Side-chain substitutions in a minibinder against a Legionella phosphodiesterase

The target was the RNA 2',3'-cyclic phosphodiesterase of Legionella.

Target sequence: MNTVRVFFAIRPPKSIHEQLRHILELARMAFPKKTLRWIDLEHLHCTLQFINAIPQEQIAVLIERVTTLVKNNQPSFWLHLGSLEWFPSLEHPKILSLSVEPQETLKQLSENLNHIIVEQGCNVGFRPFRGHMSMGRVLKHNLSTEGIKQIKNVMVSPVLIDKIYLIESRPAQEGRSYCTLAEFNLV

Starting binder sequence: MPKTPEEVIEELVSMYDPQELEKPLFDVLLKSDDPDVKRAVWRYLSPEERAAYRAYAAAVRANQ

The predicted pose of the binder on its target:
């Protein structure tokens, strides 16, 4: 059985790439080397749903079902990126993220995708959805969480989200490689 | 030449998405012969993850 690892995501539109690049640069300067593994600008995203293993032959049907869902039922919406914060919490930081709103819109989209995934026989464990845009992954348990206080007045322009993506996560020589399998236009 | 604790954690984080990372960390705790690596991984785990490890290790032992 040949399975692939895939996820549905929002990608930041080009209009905010320079703002995000600046935030990444400031964040990198705020921490000693080897404290976080930073996410490359081209890999920044907000995950909506994740499928650890899907049979490759099922991908075409998944794409068809999601196309129908979003074409008929999912309007474009404005995304607001906010401040740097520790995810899932300050007490057990695993990710330095940029906060995202509106959470209710993202949660509903994630749940609609989940229904399709479950109907297709792909099981995902229940987890409360909380949207975020990962900037870096924590490598050291004892990092100082105070470093982001040096990063003041982070501003990202609101952006219209009119597409979501299905992305395959593949092993690569260093880390993971992302390959876009499909794009889905929102209404 | 053995990897440092930092190299082990960085490699795992680079190879595994966050949703996948728990089992590889647990396997290091069970299988590594390097006490510094095991200590670093243990400190990296949250209290909830440490509790999950104890259940995981017991299940592995029961299958031997």
């Amino acid at each position: 059985m040949n399975t692939v690892r895939v996820f549905f995501a929002i990608r930041p539109p080009k209009s905010i790439h320079e703002q995000l690049r600046h935030i990444l640069e400031l964040a990198r300067m705020a921490f000693p080397k080897k404290t976080l593994r930073w996410i490359d600008l081209e890999h920044l995203h907000c995950t909506l749903q994740f499928i650890n293993a899907i049979p490759q032959e099922q991908i075409a049907v998944l794409i068809e079902r999601v196309t129908t869902l979003v074409k008929n039922n999912q309007p474009s919406f404005w995304l607001h990126l906010g401040s740097l914060e520790w995810f899932p919490s300050l007490e057990h930081p695993k990710i330095l993220s940029l906060s995202v709103e509106p959470q209710e819109t993202l949660k509903q989209l994630s749940e609609n995708l989940n229904h399709i995934i479950v109907e297709q026989g792909c099981n995902v464990g229940f987890r409360p959805f909380r949207g975020h845009m990962s900037m870096g992954r924590v490598l050291k348990h004892n990092l100082s969480t105070e470093g982001i206080k040096q990063i003041k007045n982070v501003m990202v322009s609101p952006v219209l989200i009119d597409k979501i993506y299905l992305i395959e996560s593949r092993p690569a020589q260093e880390g993971r490689s992302y390959c876009t399998l499909a794009e889905f236009n929102l209404v | 030449m053995p990897k440092t604790p930092e190299e082990v954690i960085e490699e795992l984080v680079s190879m595994y998405d966050p949703q996948e990372l728990e089992k590889p960390l647990f396997d290091v705790l069970l299988k590594s012969d390097d006490p510094d690596v095991k200590r670093a991984v243990w400190r990296y785990l949250s209290p909830e993850e440490r509790a999950a490890y104890r259940a995981y290790a017991a299940a592995v032992r029961a299958n031997q």

All structures and outcomes here were computed, and none was tested by experiment.

1. The first round introduced E10D+P18I+E20N+A59R. Binder Glu10 had formed a salt bridge with target Lys34, and loop residues Pro18 and Glu20 had met target Ile95/Arg137 and Arg5, respectively; Ala59 made no stable contact. The modelled interface improved, and this variant became the parent sequence. Asp10 paired with target Arg37, Ile18 packed against Lys94 and Ile95, and Asn20 hydrogen-bonded to Asn52, while Arg59 stayed clear. The shorter acid and larger hydrophobe may have fitted better, but neither was tested alone.

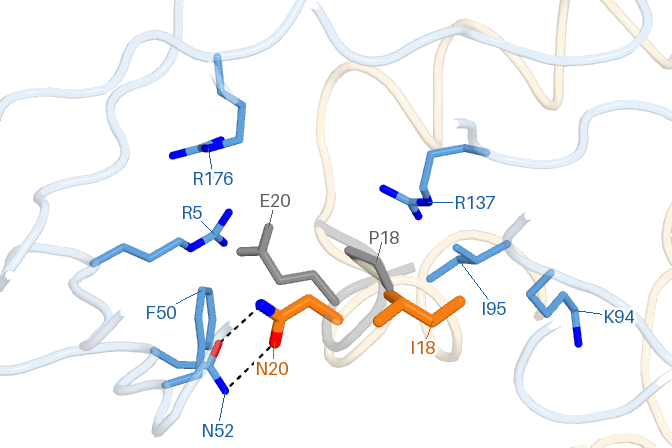
E20N and P18I near target Arg5, Asn52, Lys94 and Ile95, with old side chains gray, new ones orange and target residues blue. Each close-up shows one of several predicted models, with close polar atoms joined by dashes; a bond that most other predictions lack is treated as absent in the text.

2. Next came V13L+N20E+R43A. In the binder's first helix, Val13 had rested on target Arg37 and Arg137; Asn20 had bonded to target Asn52, and Arg43, in the third helix, had lain against target His141. The variant was inferior by the score and was discarded. Leu13 kept Arg137 but left Arg37, as did binder Ser14, and Glu20 exchanged the hydrogen bond for contact with target Phe50. Ala43 still reached His141, so the other losses offered the likelier explanation.

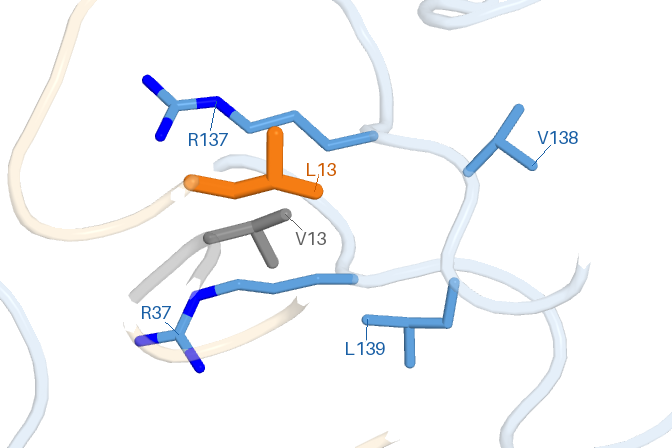
V13L beside target Arg37, Arg137, Val138 and Leu139.

3. I18L+Y44Q altered two binder residues that touched target Lys94. Ile18 had also met target Ile95, while Tyr44, in the third helix, had packed against target Val138 and His141 and hydrogen-bonded to the Val138 backbone. The pair was predicted to be strongly deleterious, and no reliable complex emerged. Glutamine can form hydrogen bonds but lacks a broad aromatic face, a plausible cause, although the altered branching at position 18 could have contributed.

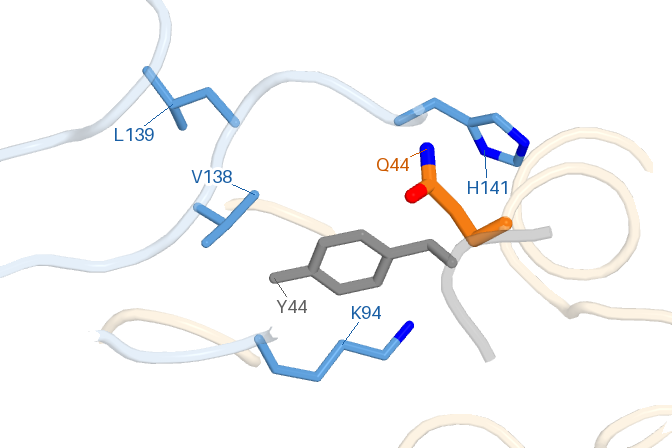
Y44Q among target Lys94, Val138, Leu139 and His141.

4. R43K+E49I replaced the binder arginine lying on target His141 and the fourth-helix glutamate paired with target Lys94. The modelled interface deteriorated severely, leaving the binder's placement uncertain. Isoleucine cannot form a salt bridge, and lysine keeps arginine's charge without its flat guanidinium group; either difference might have mattered.

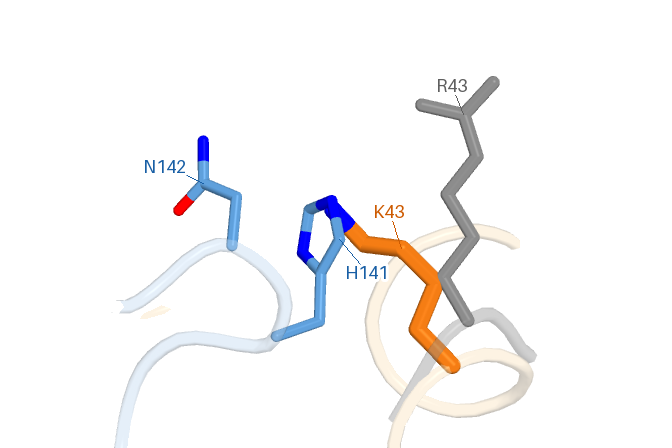
R43K near target His141 and Asn142.

5. In D10N+L21F+R43A, the original Asp10 had paired with target Arg37, Leu21 in the second helix had grazed target Arg137, and Arg43 had contacted target His141. This combination was inferior by the score. Asn10 hydrogen-bonded to Arg37, Phe21 packed on Arg137, and Ala43 made a backbone hydrogen bond with His141. However, the binder shifted, and its Tyr16 lost a backbone bond to Arg137. That shift and the neutralized salt bridge may have outweighed the gains.

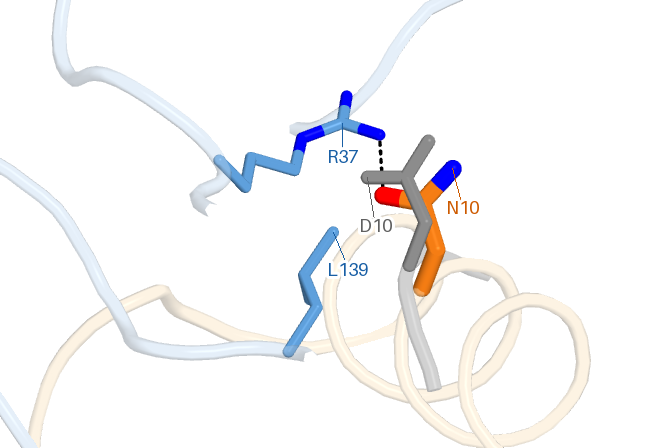
D10N beside target Arg37 and Leu139.

6. This round tested Y16D+I18A+R43H. Binder loop residue Tyr16 had made a backbone hydrogen bond with target Arg137, Ile18 had covered target Lys94 and Ile95, and Arg43 had met target His141. The variant was far inferior by the score. In a displaced pose, Asp16 reached target Arg5 and Ser169, but Ala18 retained only Ile95 and His43 scarcely reached His141. Binder Met15 and Asn20 also lost hydrogen bonds, suggesting that the new charge pair came at the expense of the loop's fit.

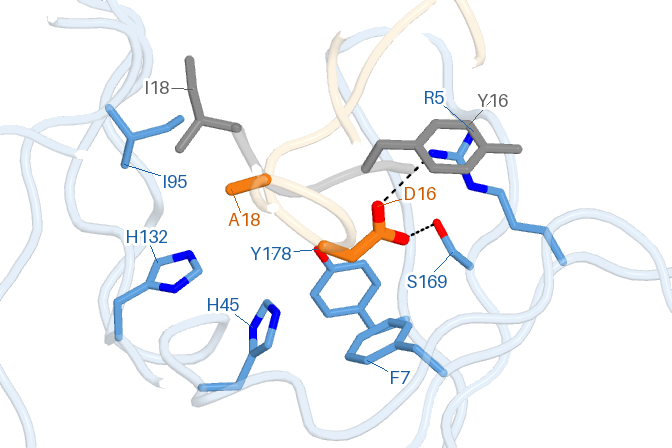
Y16D and I18A near target Arg5, Phe7, Ile95 and Ser169.

7. S14G+D17Y+Y44K changed binder Ser14, which had touched target Arg37, Asp17, which had lain on target Phe50, and Tyr44, which had spanned target Lys94, Val138 and His141. The predicted effect was highly deleterious, with no dependable binding mode. Removing an acid and adding a lysine probably suited this basic surface poorly, and glycine may have loosened the end of the first helix.

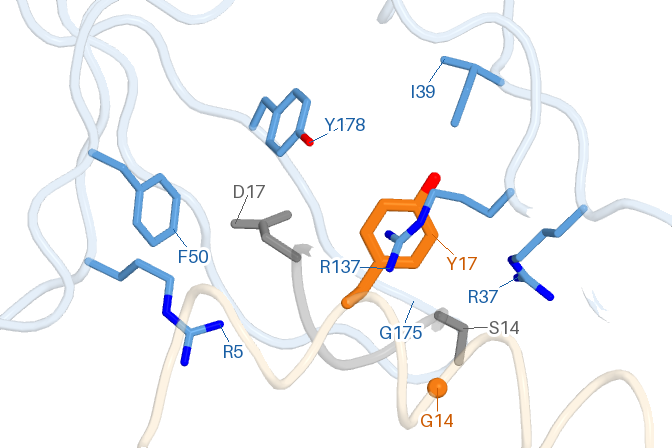
D17Y and S14G near target Arg5, Arg37, Phe50 and Tyr178.

8. V13T+S14L+Y16H+Y44G combined substitutions at binder positions 13, 14 and 16, which together had engaged target Arg37 and Arg137, with another at Tyr44, beside target Lys94 and Val138. The modelled interface deteriorated sharply, and the binder could not be placed with confidence. Glycine removed the tyrosine side chain entirely and favors helices poorly, but the accompanying substitutions prevented firm attribution.

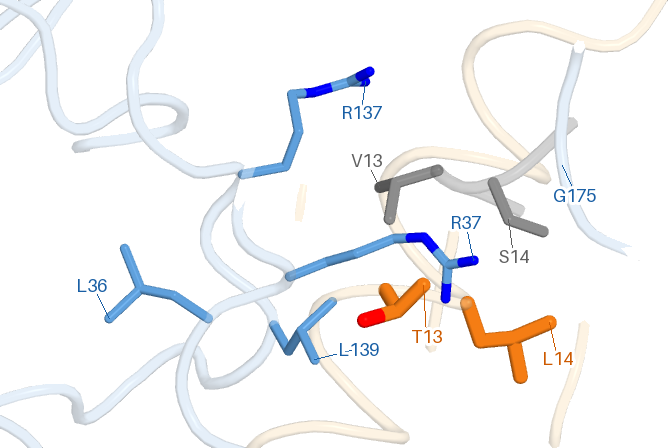
V13T and S14L near target Arg37, Arg137 and Leu139.

9. I18P+N20E restored two starting residues in the binder loop, where Ile18 had packed on target Lys94 and Ile95 and Asn20 had bonded to target Asn52. The result was far inferior to the parent sequence by the score and gave no trustworthy pose. This suggested that at least one of the first round's loop substitutions mattered, at any rate once Asp10 and Arg59 were present.

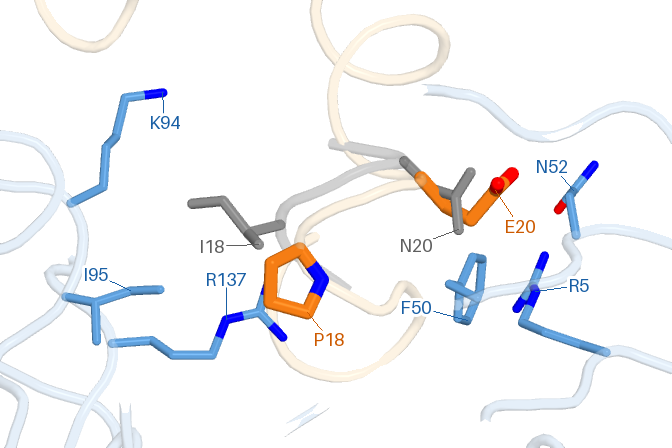
N20E and I18P near target Arg5, Asn52, Lys94 and Ile95.

10. M15K+Q19D also fell in the binder loop. Met15 had made a backbone hydrogen bond with target Arg176, and Gln19 had only brushed target Phe50. The pair was predicted to be beneficial and became the parent sequence. Lys15 preserved the backbone bond, while Asp19 hydrogen-bonded to target His45 and Thr47 and met Ser134. Binder Asp17 gained bonds to target Ser169 and Tyr178, and Ile18 moved from Lys94 and Ile95 toward Ile39. A short carboxylate may have seated the loop better among these polar groups, though Lys15 could have shared the credit.

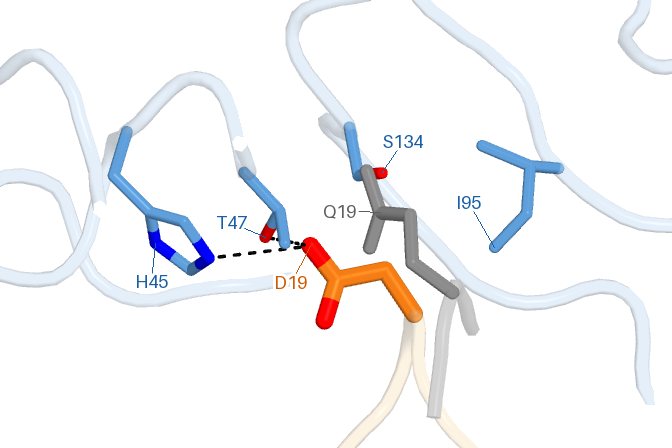
Q19D among target His45, Thr47, Ile95 and Ser134.

11. E6Q+Y16D+N20F+R43A followed. Binder Glu6 had touched target Lys140, Tyr16 had skimmed target Arg5 and Arg176, Asn20 had engaged target Phe50 and Asn52, and Arg43 had rested on target His141. The modelled interface deteriorated greatly, and the variant was dropped. Asp16 formed salt bridges with Arg5 and Arg176, and Phe20 packed on Phe50 and Asn52. Yet Gln6 and Ala43 disengaged, and binder Asp10 lost target Arg37 and Leu139. Gains in the loop apparently could not compensate for loosening the helices.

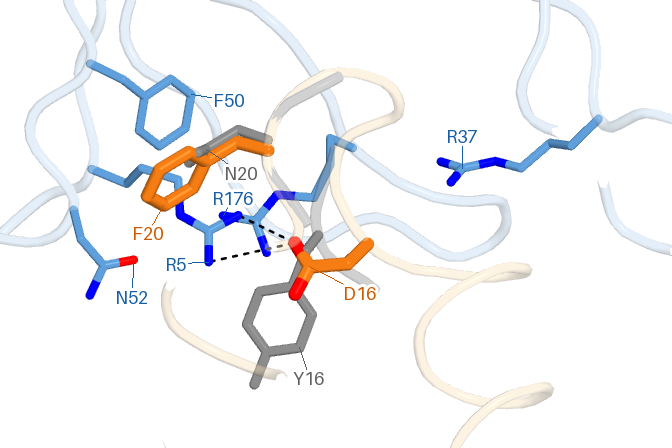
N20F and Y16D near target Arg5, Phe50, Asn52 and Arg176.

12. In V13L+D27R+Y56F, binder Val13 had contacted target Arg37 and Arg137, Asp27 in the second helix had lacked a stable partner, and Tyr56 in the fourth had touched target Phe126. The variant was much inferior by the score. Leu13 kept both arginines, Arg27 found no partner, and Phe56 left Phe126. Binder Asp17 and Asp19 lost their bonds to target Tyr178 and His45, respectively, but salt bridges appeared elsewhere, so the contacts did not readily account for so large a decline.

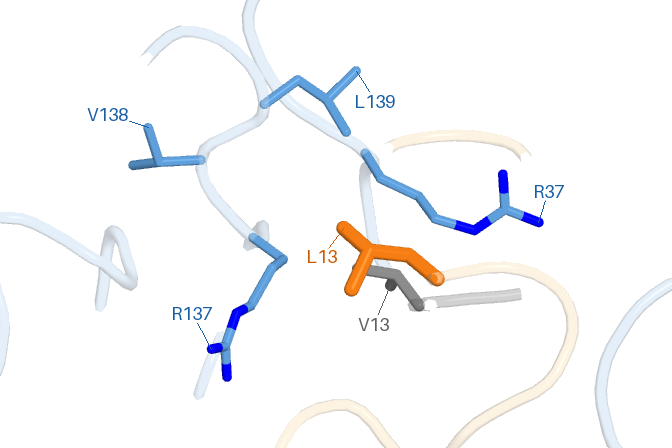
V13L with target Arg37, Arg137, Val138 and Leu139.

13. V13L+D27R repeated the substitutions at binder Val13, against target Arg37 and Arg137, and at the unengaged Asp27, leaving Tyr56 intact. It too was predicted to be strongly deleterious, so Y56F was not required for the decline. Leu13 added contact with target Leu139, Arg27 remained unpaired, and binder Asp19 again left target His45 and Ser134. Charge reversal might have disturbed the binder's fold or its attraction to a basic target, but no direct contact showed this.

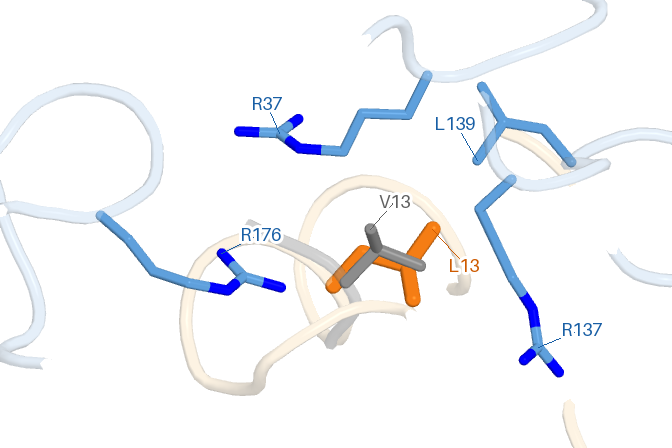
V13L near target Arg37, Arg137, Leu139 and Arg176.

14. N20D+E22H+Y44V replaced binder Asn20, which had bonded to target Asn52, and second-helix Glu22, which had formed a salt bridge with target Arg127. Tyr44 had by now packed on target Lys94 and Leu139 and hydrogen-bonded to Arg137 and Val138. The modelled interface deteriorated drastically, without a credible docked arrangement. Valine lacks tyrosine's reach and hydroxyl, and histidine cannot replace an acid, so several anchors were probably weakened together.

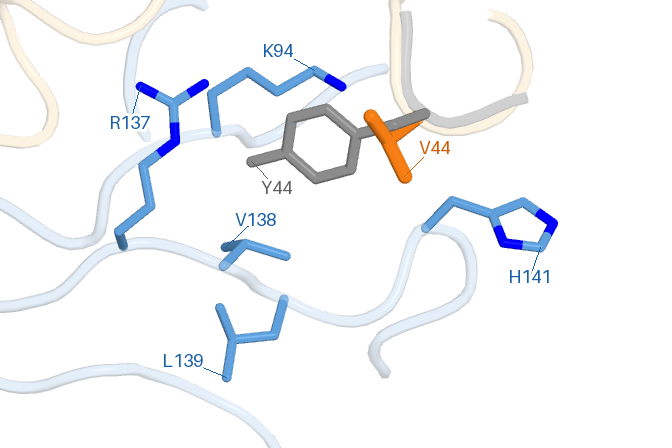
Y44V among target Lys94, Arg137, Val138, Leu139 and His141.

15. The substitutions here were Y16F+I18S+E49M+R59F. Binder Tyr16 had lightly touched target Arg5 and Arg176, Ile18 had packed on target Arg37, Ile39, Gly136 and Arg137, and Glu49 had paired with target Lys94; Arg59 had no lasting contact. The set was far inferior by the score, and its pose was unresolved. Serine offers little nonpolar surface and methionine no charge, making positions 18 and 49 the likeliest causes.

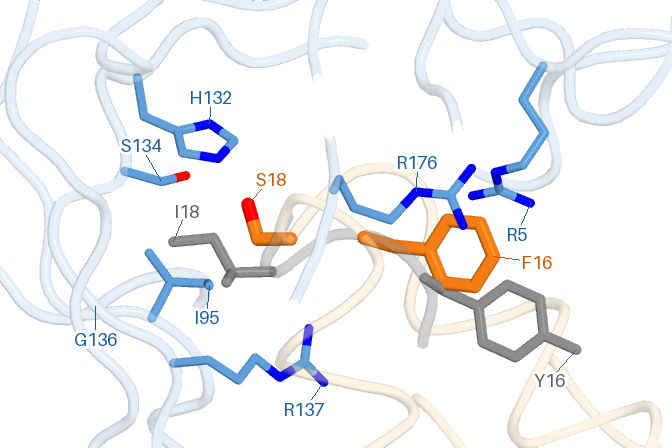
I18S and Y16F near target Arg5, Gly136, Arg137 and Arg176.

16. V13L+L21Y+D36A changed binder Val13, against target Arg37 and Arg137, Leu21, also against Arg137, and Asp36, in the third helix without a steady partner. The modelled interface improved, and the variant was retained. Leu13 made a backbone hydrogen bond with Arg137, Tyr21 packed on target Lys94, and Ala36 remained uninvolved. Binder Glu6 gained a salt bridge with target Lys140, and Tyr16 recovered its backbone bond to Arg137. The new ring may have helped by covering the lysine's aliphatic stem. Leu13 was evidently tolerated here, which cast suspicion on D27R in rounds 12 and 13, whereas Asp19 lost His45 here too, making that loss a poor explanation for them.

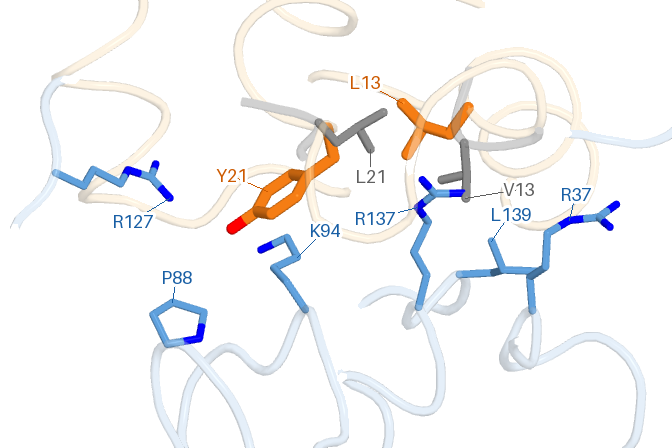
V13L and L21Y near target Arg37, Lys94, Arg137 and Leu139.

The round 16 variant was the best overall, with a confidently predicted interface, and was far superior to the starting design by the score. It carried E10D+V13L+M15K+P18I+Q19D+E20N+L21Y+D36A+A59R.

Final binder sequence: MPKTPEEVIDELLSKYDIDNYEKPLFDVLLKSDDPAVKRAVWRYLSPEERAAYRAYAARVRANQ

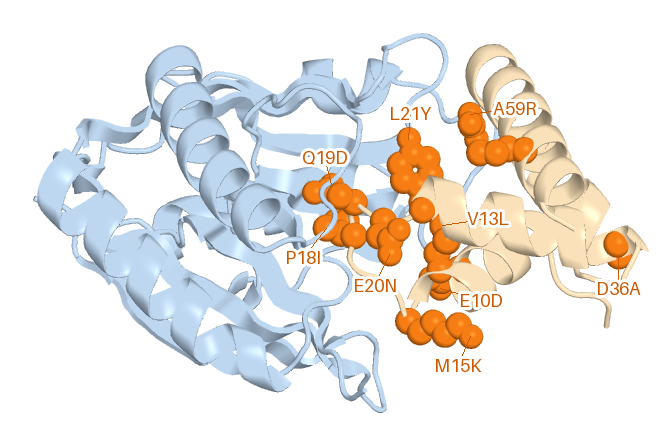
The final complex, with the target pale blue, the binder pale orange and side chains differing from the start as orange spheres.

The predictions favored a binder that met this basic surface with well-placed acids: Glu6 at target Lys140, Asp10 at Arg37, Asp17 at Arg5 and Arg176, Glu22 at Arg127, and Glu49 at Lys94. In the loop, they favored backbone hydrogen bonds to target Arg137, a branched hydrophobe, Ile18, against target Ile39 and Gly136, and a short acid, Asp19, bonded to target His132 and Ser134. Binder Tyr44 supplied an aromatic ring against target Lys94 and Leu139 and a hydrogen bond to the Val138 backbone, with Tyr21 also covering Lys94 and Arg43 resting on His141.

Every variant replacing binder Tyr44 or Glu49 lost a reliable pose, and all those replacing Tyr16, Ile18, Asn20 or Arg43 fared worse. The predictions therefore argued against disturbing these residues, and against an acid at position 16 or an arginine at position 27. Because substitutions always came in groups, these preferences remained inferences from recurring patterns.